Side-chain replacements in a nanobody against a probable Fe(2+)-trafficking protein

The target is the probable Fe(2+)-trafficking protein of Stutzerimonas stutzeri: MTRTVNCRKYNQELPGLERPPFPGQKGEDIYNNISRQAWDDWQKHQTMLINERRLNMMNAEDRKFLQGEMDKFFSGEDYAKAEGYVPPSE

The starting nanobody, numbered sequentially along its chain, is: QVQLQESGGGLVQPGGSLRLSCAASGFDIDYYFMYWVRQAPEKGLEWVSTILPDNGDAYYKDSVKGRFTVSRDNAKNTLYLQMNSLKPEDAAQYYCARVDHFDVGDDELQYRGQGTQVTVSS

Predicted starting complex, target first:
């Protein structure tokens, strides 16, 4: 069974995750509103941020930084998402 | 109750190999970011590798890439770290840890075991 969501990042119906990626309210929000493709794209972006900024994931300030970047990445209000953007997924 | 128990450490010569295990109970390891970290004498905790929930993609500190491999067996709820080509600078107490993704509390990881010692004789 292929589950779909109305992906907040790409503003279209796309295959979703099989389950929340982590527990809690944020994990449920992603499960309901973020596609597998968007989650995978975030994982790649997260790795780039960790390497570029030399983040230490044992540091609370660095975790807070990544939390903020994840929220921005998945924002439903981003003009780049809404204005003429067509994901290359097709 | 969340518990983590590391094992598999020991004494090895430079160039040798060890496989560390981390048995988890009270939660499913494929549901969380799971970390391997290490602490050498007179140093703070150092990140070694991360395995992501769900798809199990893994990321490594640059100095261990190509030598260390993190993996998990979800049926046994156990995390592994295969360490090859060990060097004296890899000697440390190794911990596995569960990271709650949006926990912005202490700089220390909240859920980790007692650790297992890796010693590399020179």
């Amino acid at each position: 069974m292929t589950r779909t969501v109305n992906c907040r990042k790409y503003n279209q119906e796309l295959p979703g995750l099989e389950r929340p990626p982590f527990p809690g309210q944020k994990g449920e929000d992603i499960y309901n509103n973020i596609s597998r493709q968007a989650w995978d794209d975030w994982q790649k972006h997260q790795t780039m941020l960790i390497n570029e900024r030399r983040l230490n994931m044992m540091n609370a300030e660095d975790r807070k930084f990544l939390q903020g970047e994840m929220d921005k990445f998945f924002s439903g209000e981003d003009y780049a998402k809404a204005e003429g953007y067509v994901p290359p997924s097709e | 109750q969340v518990q983590l128990q590391e094992s598999g450490g020991g004494l090895v010569q430079p160039g040798g190999s060890l496989r560390l295990s981390c048995a988890a109970s009270g939660f499913d390891i494929d549901y969380y970011f799971m970390y391997w970290v290490r602490q050498a004498p007179e140093k703070g905790l150092e990140w070694v590798s991360t395995i992501l929930p769900d798809n199990g993609d893994a990321y490594y500190k640059d100095s261990v890439k190509g030598r260390f491999t993190v993996s998990r067996d979800n049926a046994k709820n156990t995390l592994y770290l295969q360490m090859n080509s060990l060097k004296p600078e890899d000697a440390a107490q190794y911990y596995c840890a569960r990271v709650d993704h949006f926990d912005v509390g202490d700089d220390e990881l909240q859920y980790r075991g007692q650790g297992t010692q890796v010693t590399v004789s020179s």

All structures and outcomes below are predictions from a structural model, plausible but untested by experiment.

1. The first variant makes the replacements Tyr35Arg and Phe102Leu in the starting nanobody, which is the reference until a variant betters it. Tyr35 of CDR1 rests on target Met57, and Phe102 of CDR3 on target Phe22, Lys26, Gln67 and Met70. Predicted affinity is lower. The variant has no reliable pose, so the loss of aromatic packing is only a possible cause.

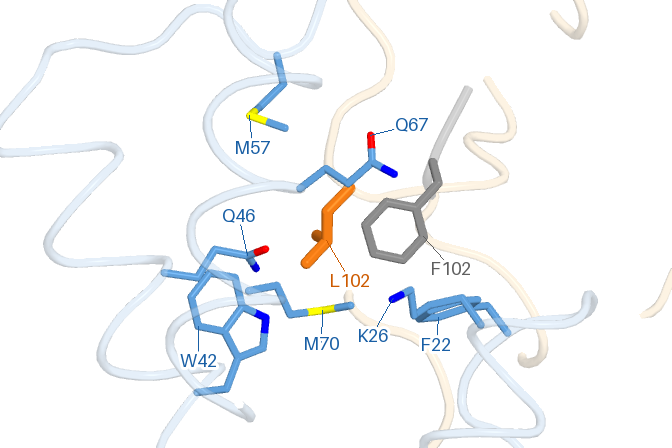
Phe102Leu overlaid on the earlier pose, with the old side chain gray, the new one orange and target residues, including Phe22, Gln67 and Met70, blue. Here and below, any dashes link polar atoms that lie close in one sampled model; the text goes by what most predictions agree on, which may be fewer bonds.

2. Asp54Phe replaces a CDR2 residue that forms a salt bridge with target Arg36. The variant is predicted to bind more weakly. Its placement is uncertain, but the phenyl ring presumably fails to repay the lost charge pair.

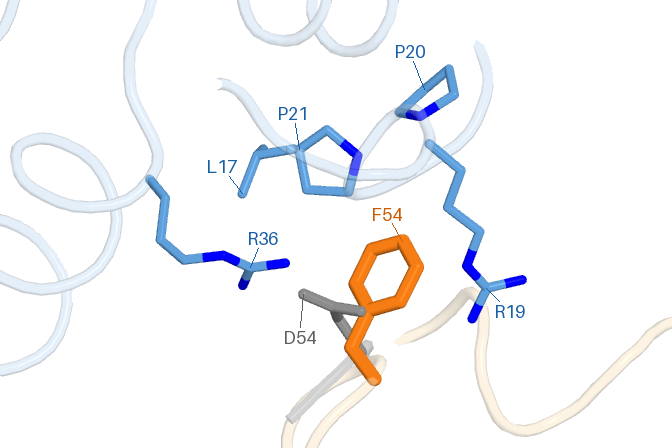
Asp54Phe overlaid on the earlier pose, with target Leu17, Arg19, Pro21 and Arg36.

3. Tyr31Lys is paired with Asp107Ile. Tyr31 of CDR1 lies against target Arg19 and Pro23, while Asp107 of CDR3 hydrogen-bonds to the backbone of target Ala60. Predicted binding is reduced. No dependable complex emerges, though lysine would bring a positive charge near Arg19 and an isoleucine side chain cannot hydrogen-bond.

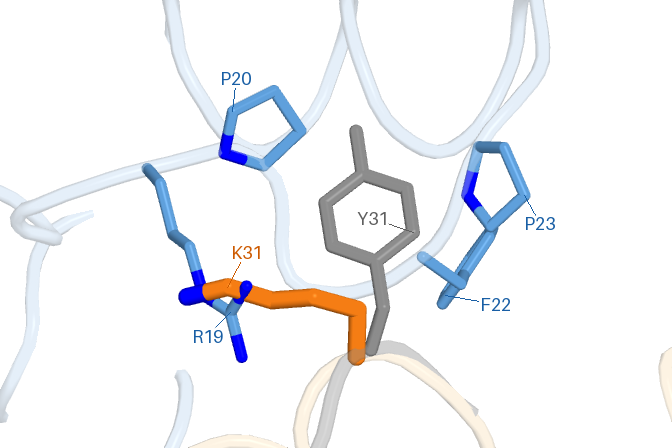
Tyr31Lys superposed on the earlier pose, with target Arg19 and Pro23.

4. Phe33His and Asp107Tyr alter a CDR1 ring that grazes target Gln46 and the aspartate bonded to target Ala60. The pair is predicted to be damaging. Without a trustworthy pose, the contacts offer no explanation.

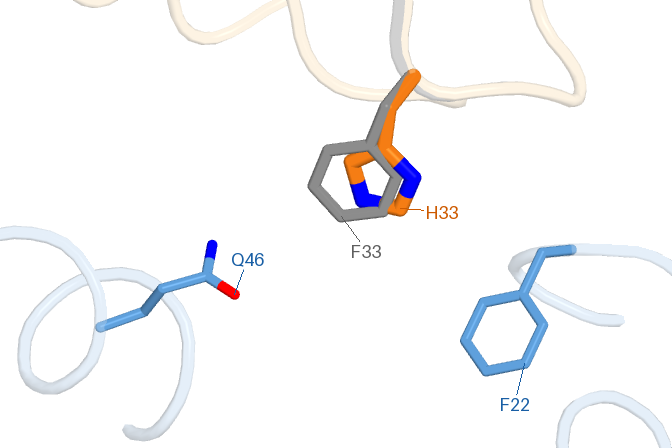
Phe33His superposed on the earlier pose, with target Phe22 and Gln46.

5. Tyr32Leu accompanies Asp107Tyr, changing a CDR1 contact with target Pro23 and, again, the partner of target Ala60. Predicted affinity is lower, and the binding geometry is unresolved. All three variants lacking Asp107 fare worse, but each has a second replacement that could be responsible.

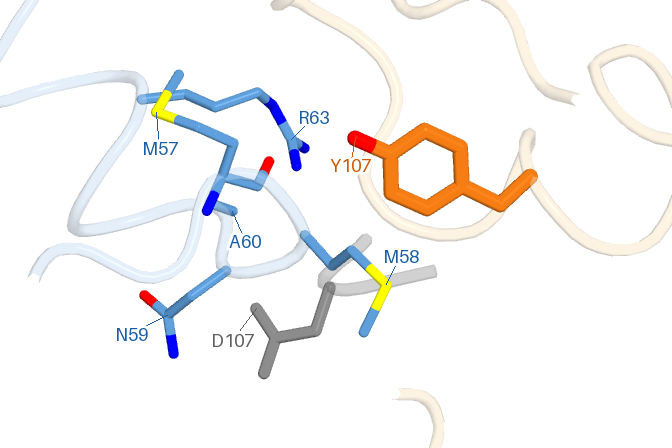
Asp107Tyr overlaid on the earlier pose, with target Met58, Ala60 and Arg63.

6. Tyr31Gly and Tyr35Met remove two CDR1 rings, the first touching target Arg19 and Pro23, the second target Met57. This variant is predicted to bind more weakly. It cannot be placed with confidence, although lost packing surface and a more flexible loop are plausible costs.

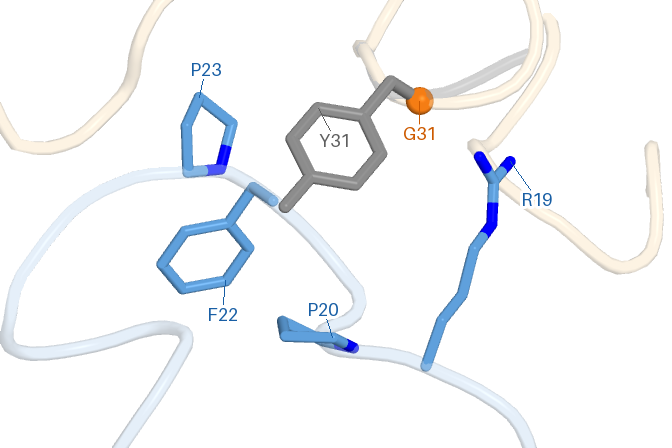
Tyr31Gly overlaid on the earlier pose, with target Arg19, Phe22 and Pro23.

7. Tyr31Met and Phe33Trp change the residue lying on target Arg19 and Pro23 and the one brushing target Gln46. Predicted binding is essentially unchanged, and the starting nanobody remains the reference. Met31 keeps both contacts and adds target Phe22, while Trp33 meets target Gln46 and Met57. CDR2 gains two hydrogen bonds, but binder Leu109 leaves target Met58, so gains and losses may cancel.

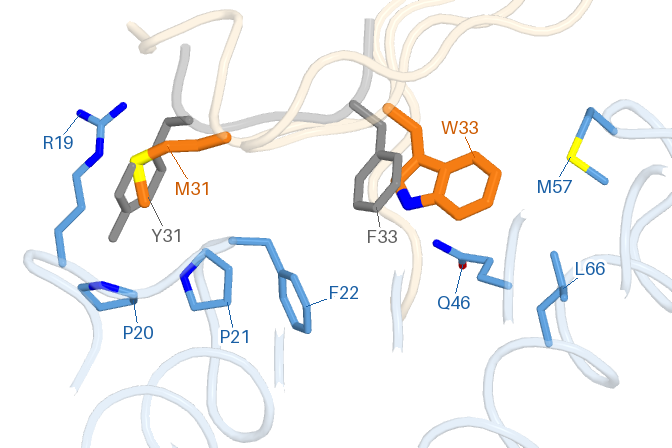
Tyr31Met and Phe33Trp, with target Arg19, Phe22, Gln46 and Met57.

8. Asp54Tyr and Asp57Asn remove two negative charges from CDR2. Asp54 pairs with target Arg36, whereas Asp57 has no steady partner. Predicted affinity is much higher, and the variant becomes the reference. Tyr54 fits against target Leu17, Arg19, Pro21 and Trp39 and hydrogen-bonds to the Glu18 backbone, while Asn57 bonds to target Gln43. Binder Asn55 also gains a hydrogen bond to target Trp39, and binder Asp62 a salt bridge to target Arg54. Since phenylalanine at 54 does not help in variant 2, the gain probably needs the tyrosine hydroxyl, the accompanying Asn57, or both.

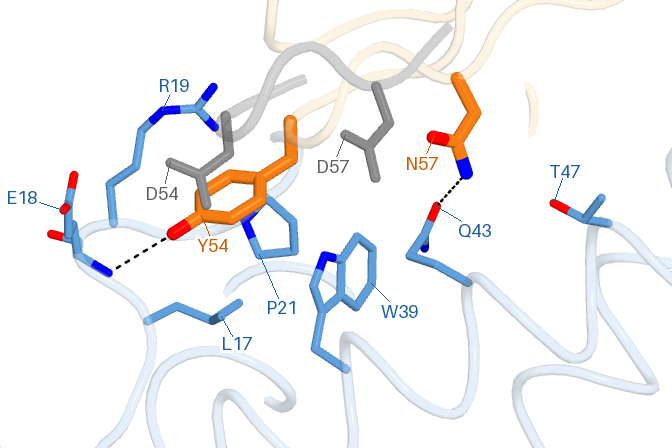
Asp54Tyr and Asp57Asn, with target Leu17, Glu18, Pro21, Trp39 and Gln43.

9. Phe33Trp is combined with Phe102Leu. In the reference, Phe33 now touches target Met57, and Phe102 still meets target Phe22, Lys26, Gln67 and Met70. Predicted binding is improved, and both replacements are carried forward. Trp33 takes over the contact with Phe22, Leu102 settles against the target helix at Arg63, Leu66 and Gln67, and framework Trp47 reaches target Asn56. The larger and smaller side chains may complement each other, since neither brings a gain in its earlier pairing, but their separate shares are unknown.

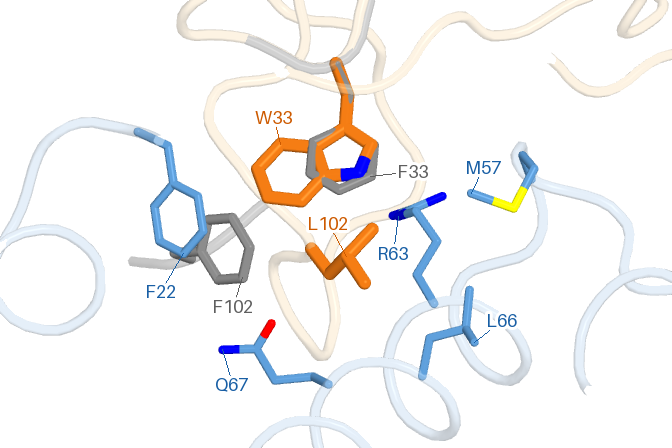
Phe102Leu and Phe33Trp, with the old binder laid onto the new pose beside target Phe22, Arg63, Leu66 and Gln67.

10. Tyr32Leu and His101Thr replace the ring on target Pro23 and a CDR3 histidine that now lacks a stable contact. The variant is predicted to bind far more weakly. Leu32 finds no lasting partner and Thr101 only skims Pro23. Target Arg63 gains contacts with binder Trp33 and Asp107 but loses its packing with Leu102. Aromatic rings stack well on proline, and losing that arrangement would fit variant 5 too, though neither variant isolates it.

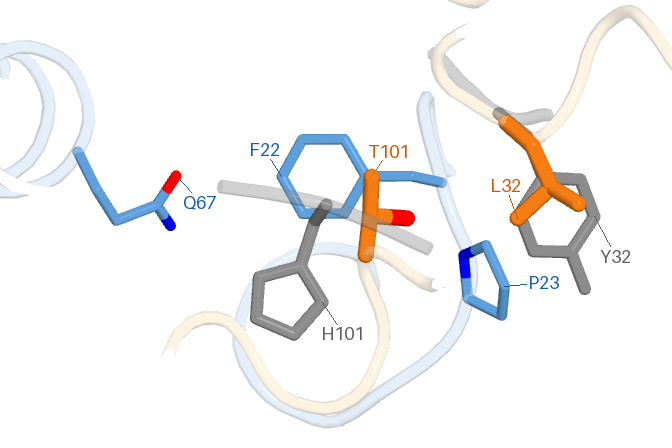
His101Thr and Tyr32Leu, with target Phe22, Pro23 and Gln67.

11. Val104Leu lengthens a CDR3 side chain that leans on target Lys64. The replacement is predicted to be tolerated, with no clear gain, and is not kept. Leu104 makes only glancing contact with target Ala60, and binder Leu102 no longer packs against target Arg63. The exact shape of side chain 104 seems to matter little.

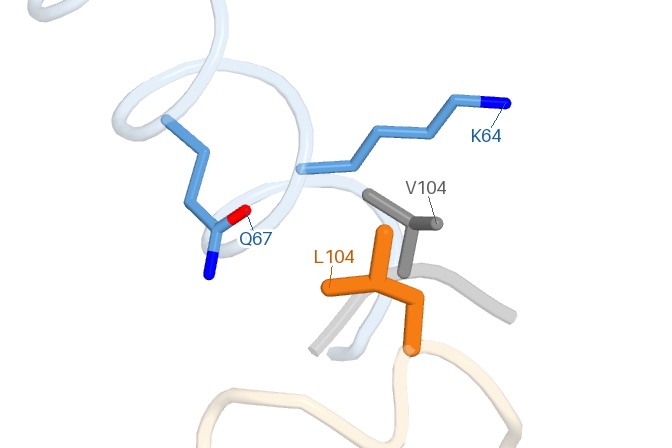
Val104Leu, with target Lys64 and Gln67.

12. Leu52Phe enlarges a CDR2 residue that scarcely reaches target Gln43 and Gln46. The variant is predicted to bind more tightly and becomes the reference. Phe52 contacts target Gln46, Met57 and Leu66. The ring probably fills a partly nonpolar space that leucine leaves open, outweighing a lost hydrogen bond between binder Asn55 and target Asp40.

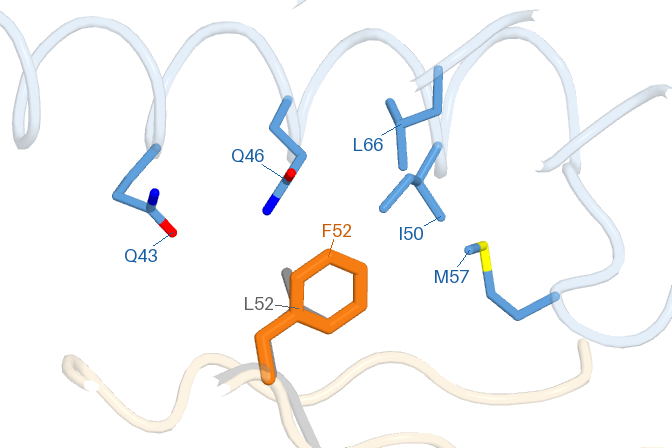
Leu52Phe, with target Gln46, Met57 and Leu66.

13. Tyr35Val is made together with Asp103Trp. Tyr35 now lies on target Met57 and Met58 and hydrogen-bonds to the Met57 backbone, while Asp103 of CDR3 grazes target Lys64. Predicted binding is greatly reduced. Val35 has no steady contact, Trp103 rests on target Arg63, and binder Trp33 and Phe52 exchange target Phe22 and Leu66 for other partners. Tyrosine's combination of reach, ring and hydroxyl is the likely loss, consistent with variants 1 and 6.

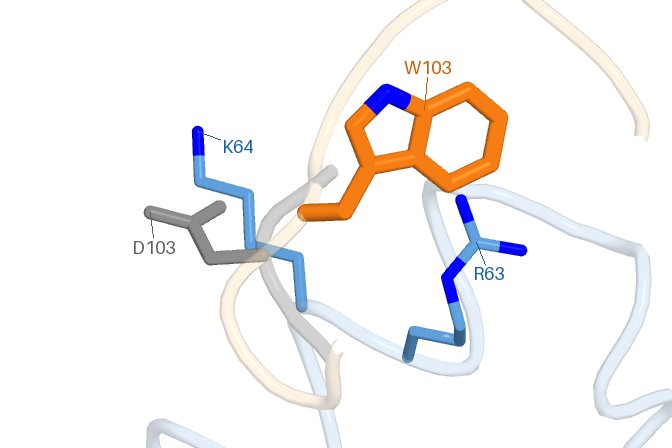
Asp103Trp, with target Arg63 and Lys64.

14. Trp33Tyr and Pro53Arg alter residues of CDR1 and CDR2 that both sit against target Phe22. Predicted affinity is much lower. Tyr33 hardly reaches that ring, although Arg53 touches target Pro21 and Phe22 and bonds to the Pro21 backbone. Binder Thr50 and Phe52 lose target Met57 and Leu66, respectively, suggesting that the smaller ring or the loss of rigid proline disturbs the surrounding fit.

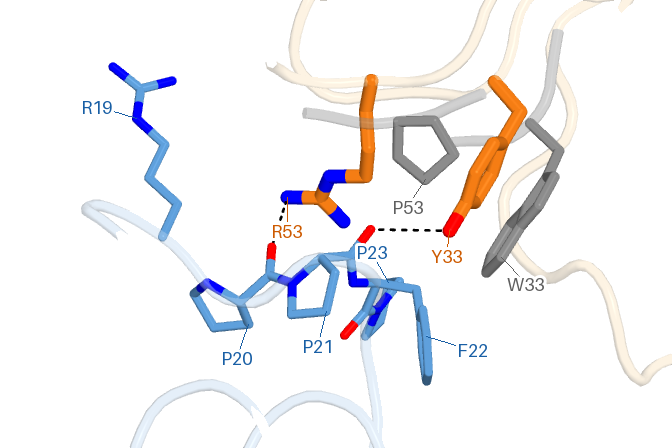
Pro53Arg and Trp33Tyr, with target Pro21 and Phe22.

15. Thr50Phe and Pro53Lys put larger side chains into CDR2, where Thr50 touches target Met57 and Pro53 target Phe22. The combination is predicted to be severely damaging. The nanobody shifts, with Phe50 on target Ile50, Lys53 close to target Arg19, and Trp33 off Phe22. Crowding at 50 and repulsion between positive charges at 53 could each contribute.

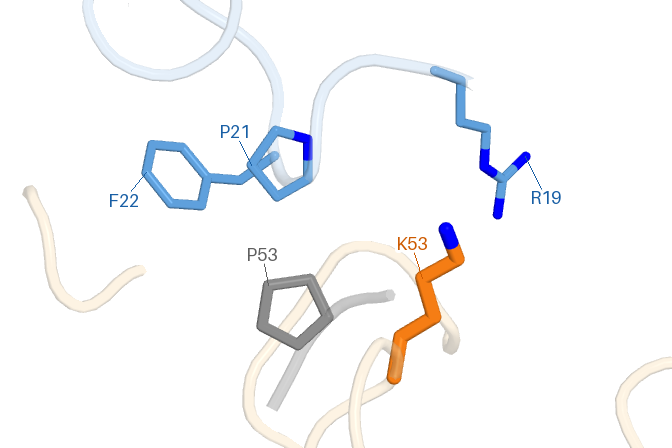
Pro53Lys, with target Arg19, Pro21 and Phe22.

16. Tyr54Asp restores the starting residue in place of the ring that contacts target Leu17, Arg19, Pro21 and Trp39 and bonds to the Glu18 backbone. Predicted binding is reduced. Asp54 regains the salt bridge with target Arg36 and bonds to Trp39, but binder Asp30, Asn55 and Asn57 lose hydrogen bonds. This single replacement shows that tyrosine contributes in its own right, probably because its packing and backbone bond are worth more than the charge pair.

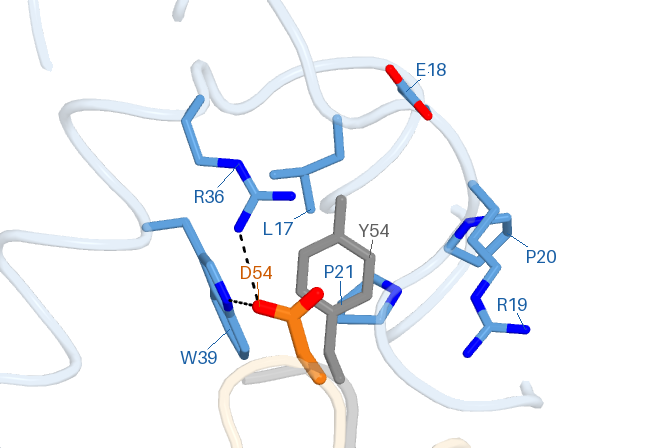
Tyr54Asp, with target Glu18, Arg36 and Trp39.

17. Tyr54Gly and Gly56Asp remove the same ring from between the target's Leu17 to Pro21 loop and Trp39, and add a charge at a CDR2 position without steady contact. The variant is predicted to bind much more weakly. Neither new residue engages the target, and binder Trp33, Trp47 and Thr50 each lose a partner. The vacated site is a likely cause, though replacing Gly56 may also strain the binder's loop.

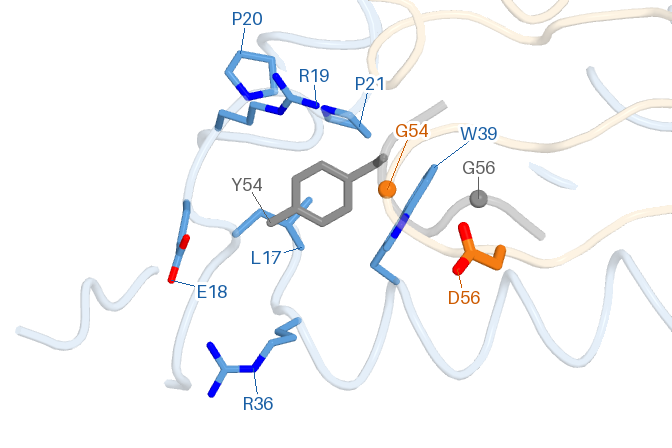
Tyr54Gly and Gly56Asp, with target Leu17, Pro21 and Trp39.

18. Tyr31Glu and Tyr54Trp exchange the tyrosine on target Arg19 and Pro23 and the one bonded to the target's Glu18 backbone. Predicted affinity is far lower. Glu31 forms a salt bridge with Arg19 but gives up Pro23. Trp54 keeps target Leu17 and Trp39 while losing Arg19, Pro21 and the backbone bond. A bigger ring apparently cannot reproduce tyrosine's fit, although Glu31 may share the blame.

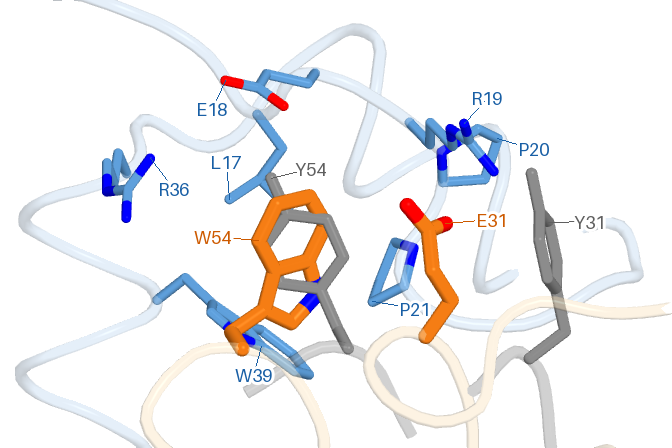
Tyr54Trp and Tyr31Glu, with target Leu17, Glu18, Arg19 and Trp39.

19. Tyr31Arg and Phe52Leu replace the ring on target Arg19 and Pro23 and the ring on target Gln46, Met57 and Leu66. The pair is predicted to be damaging. Arg31 retains Pro23 but sits near the like charge of Arg19, and Leu52 again only brushes target Gln43 and Gln46. Repulsion and lost packing are both plausible, the latter in agreement with variant 12.

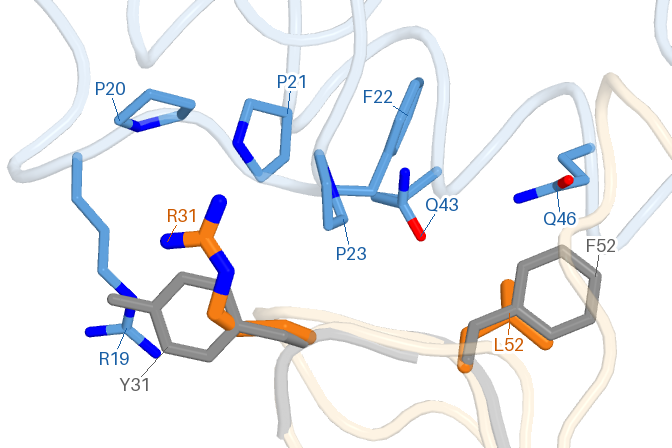
Tyr31Arg and Phe52Leu, with target Arg19, Pro23, Gln43 and Gln46.

The best design overall is variant 12, which carries Phe33Trp, Leu52Phe, Asp54Tyr, Asp57Asn and Phe102Leu. Its predicted affinity is much higher than that of the starting nanobody, and its interface is modelled with confidence. Its sequence is: QVQLQESGGGLVQPGGSLRLSCAASGFDIDYYWMYWVRQAPEKGLEWVSTIFPYNGNAYYKDSVKGRFTVSRDNAKNTLYLQMNSLKPEDAAQYYCARVDHLDVGDDELQYRGQGTQVTVSS

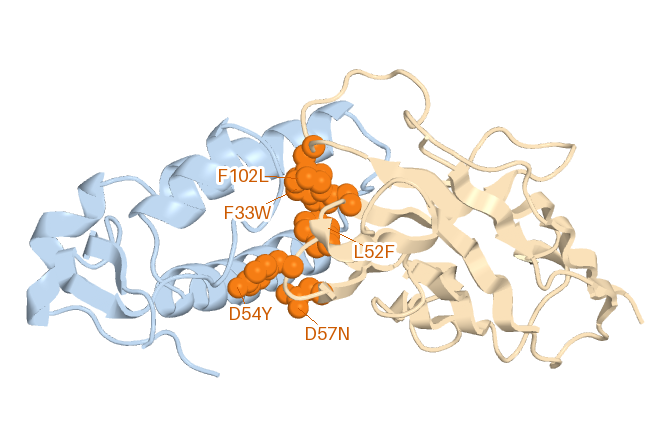
The whole final complex, with the target pale blue, the binder pale orange and the side chains that differ from the start as orange spheres.

The predictions favor a binder that meets this target with well-fitted aromatic side chains in CDR1 and CDR2. The clearest cases are tyrosine at 54, which packs between the target's Leu17 to Pro21 loop and Trp39 while bonding to the backbone, and phenylalanine at 52, against target Gln46, Met57 and Leu66. Beside them, neutral asparagines at 55 and 57 supply hydrogen bonds to target Trp39 and Gln43.

On the less direct evidence of paired replacements, the predictions also favor Trp33 and Pro53 on target Phe22, Tyr32 on target Pro23, and Tyr35 on target Met57 and Met58, where nonpolar framework residues add packing. Position 31 appears to suit an uncharged packing residue, tyrosine or methionine. Leucine serves at 102 alongside Trp33, and CDR3 holds target Arg63 largely through backbone hydrogen bonds, with either valine or leucine acceptable at 104. Binder Asp30 and Asp62 provide salt bridges to target Arg19 and Arg54.

The same predictions argue against positive charge at 31 or 53 near target Arg19, against combining bulk at 50 with the loss of Pro53, and against shrinking the central aromatic residues. They also disfavor trading a well-packed ring for a salt bridge, since both variants that do so have lower predicted affinity even though the bridge forms.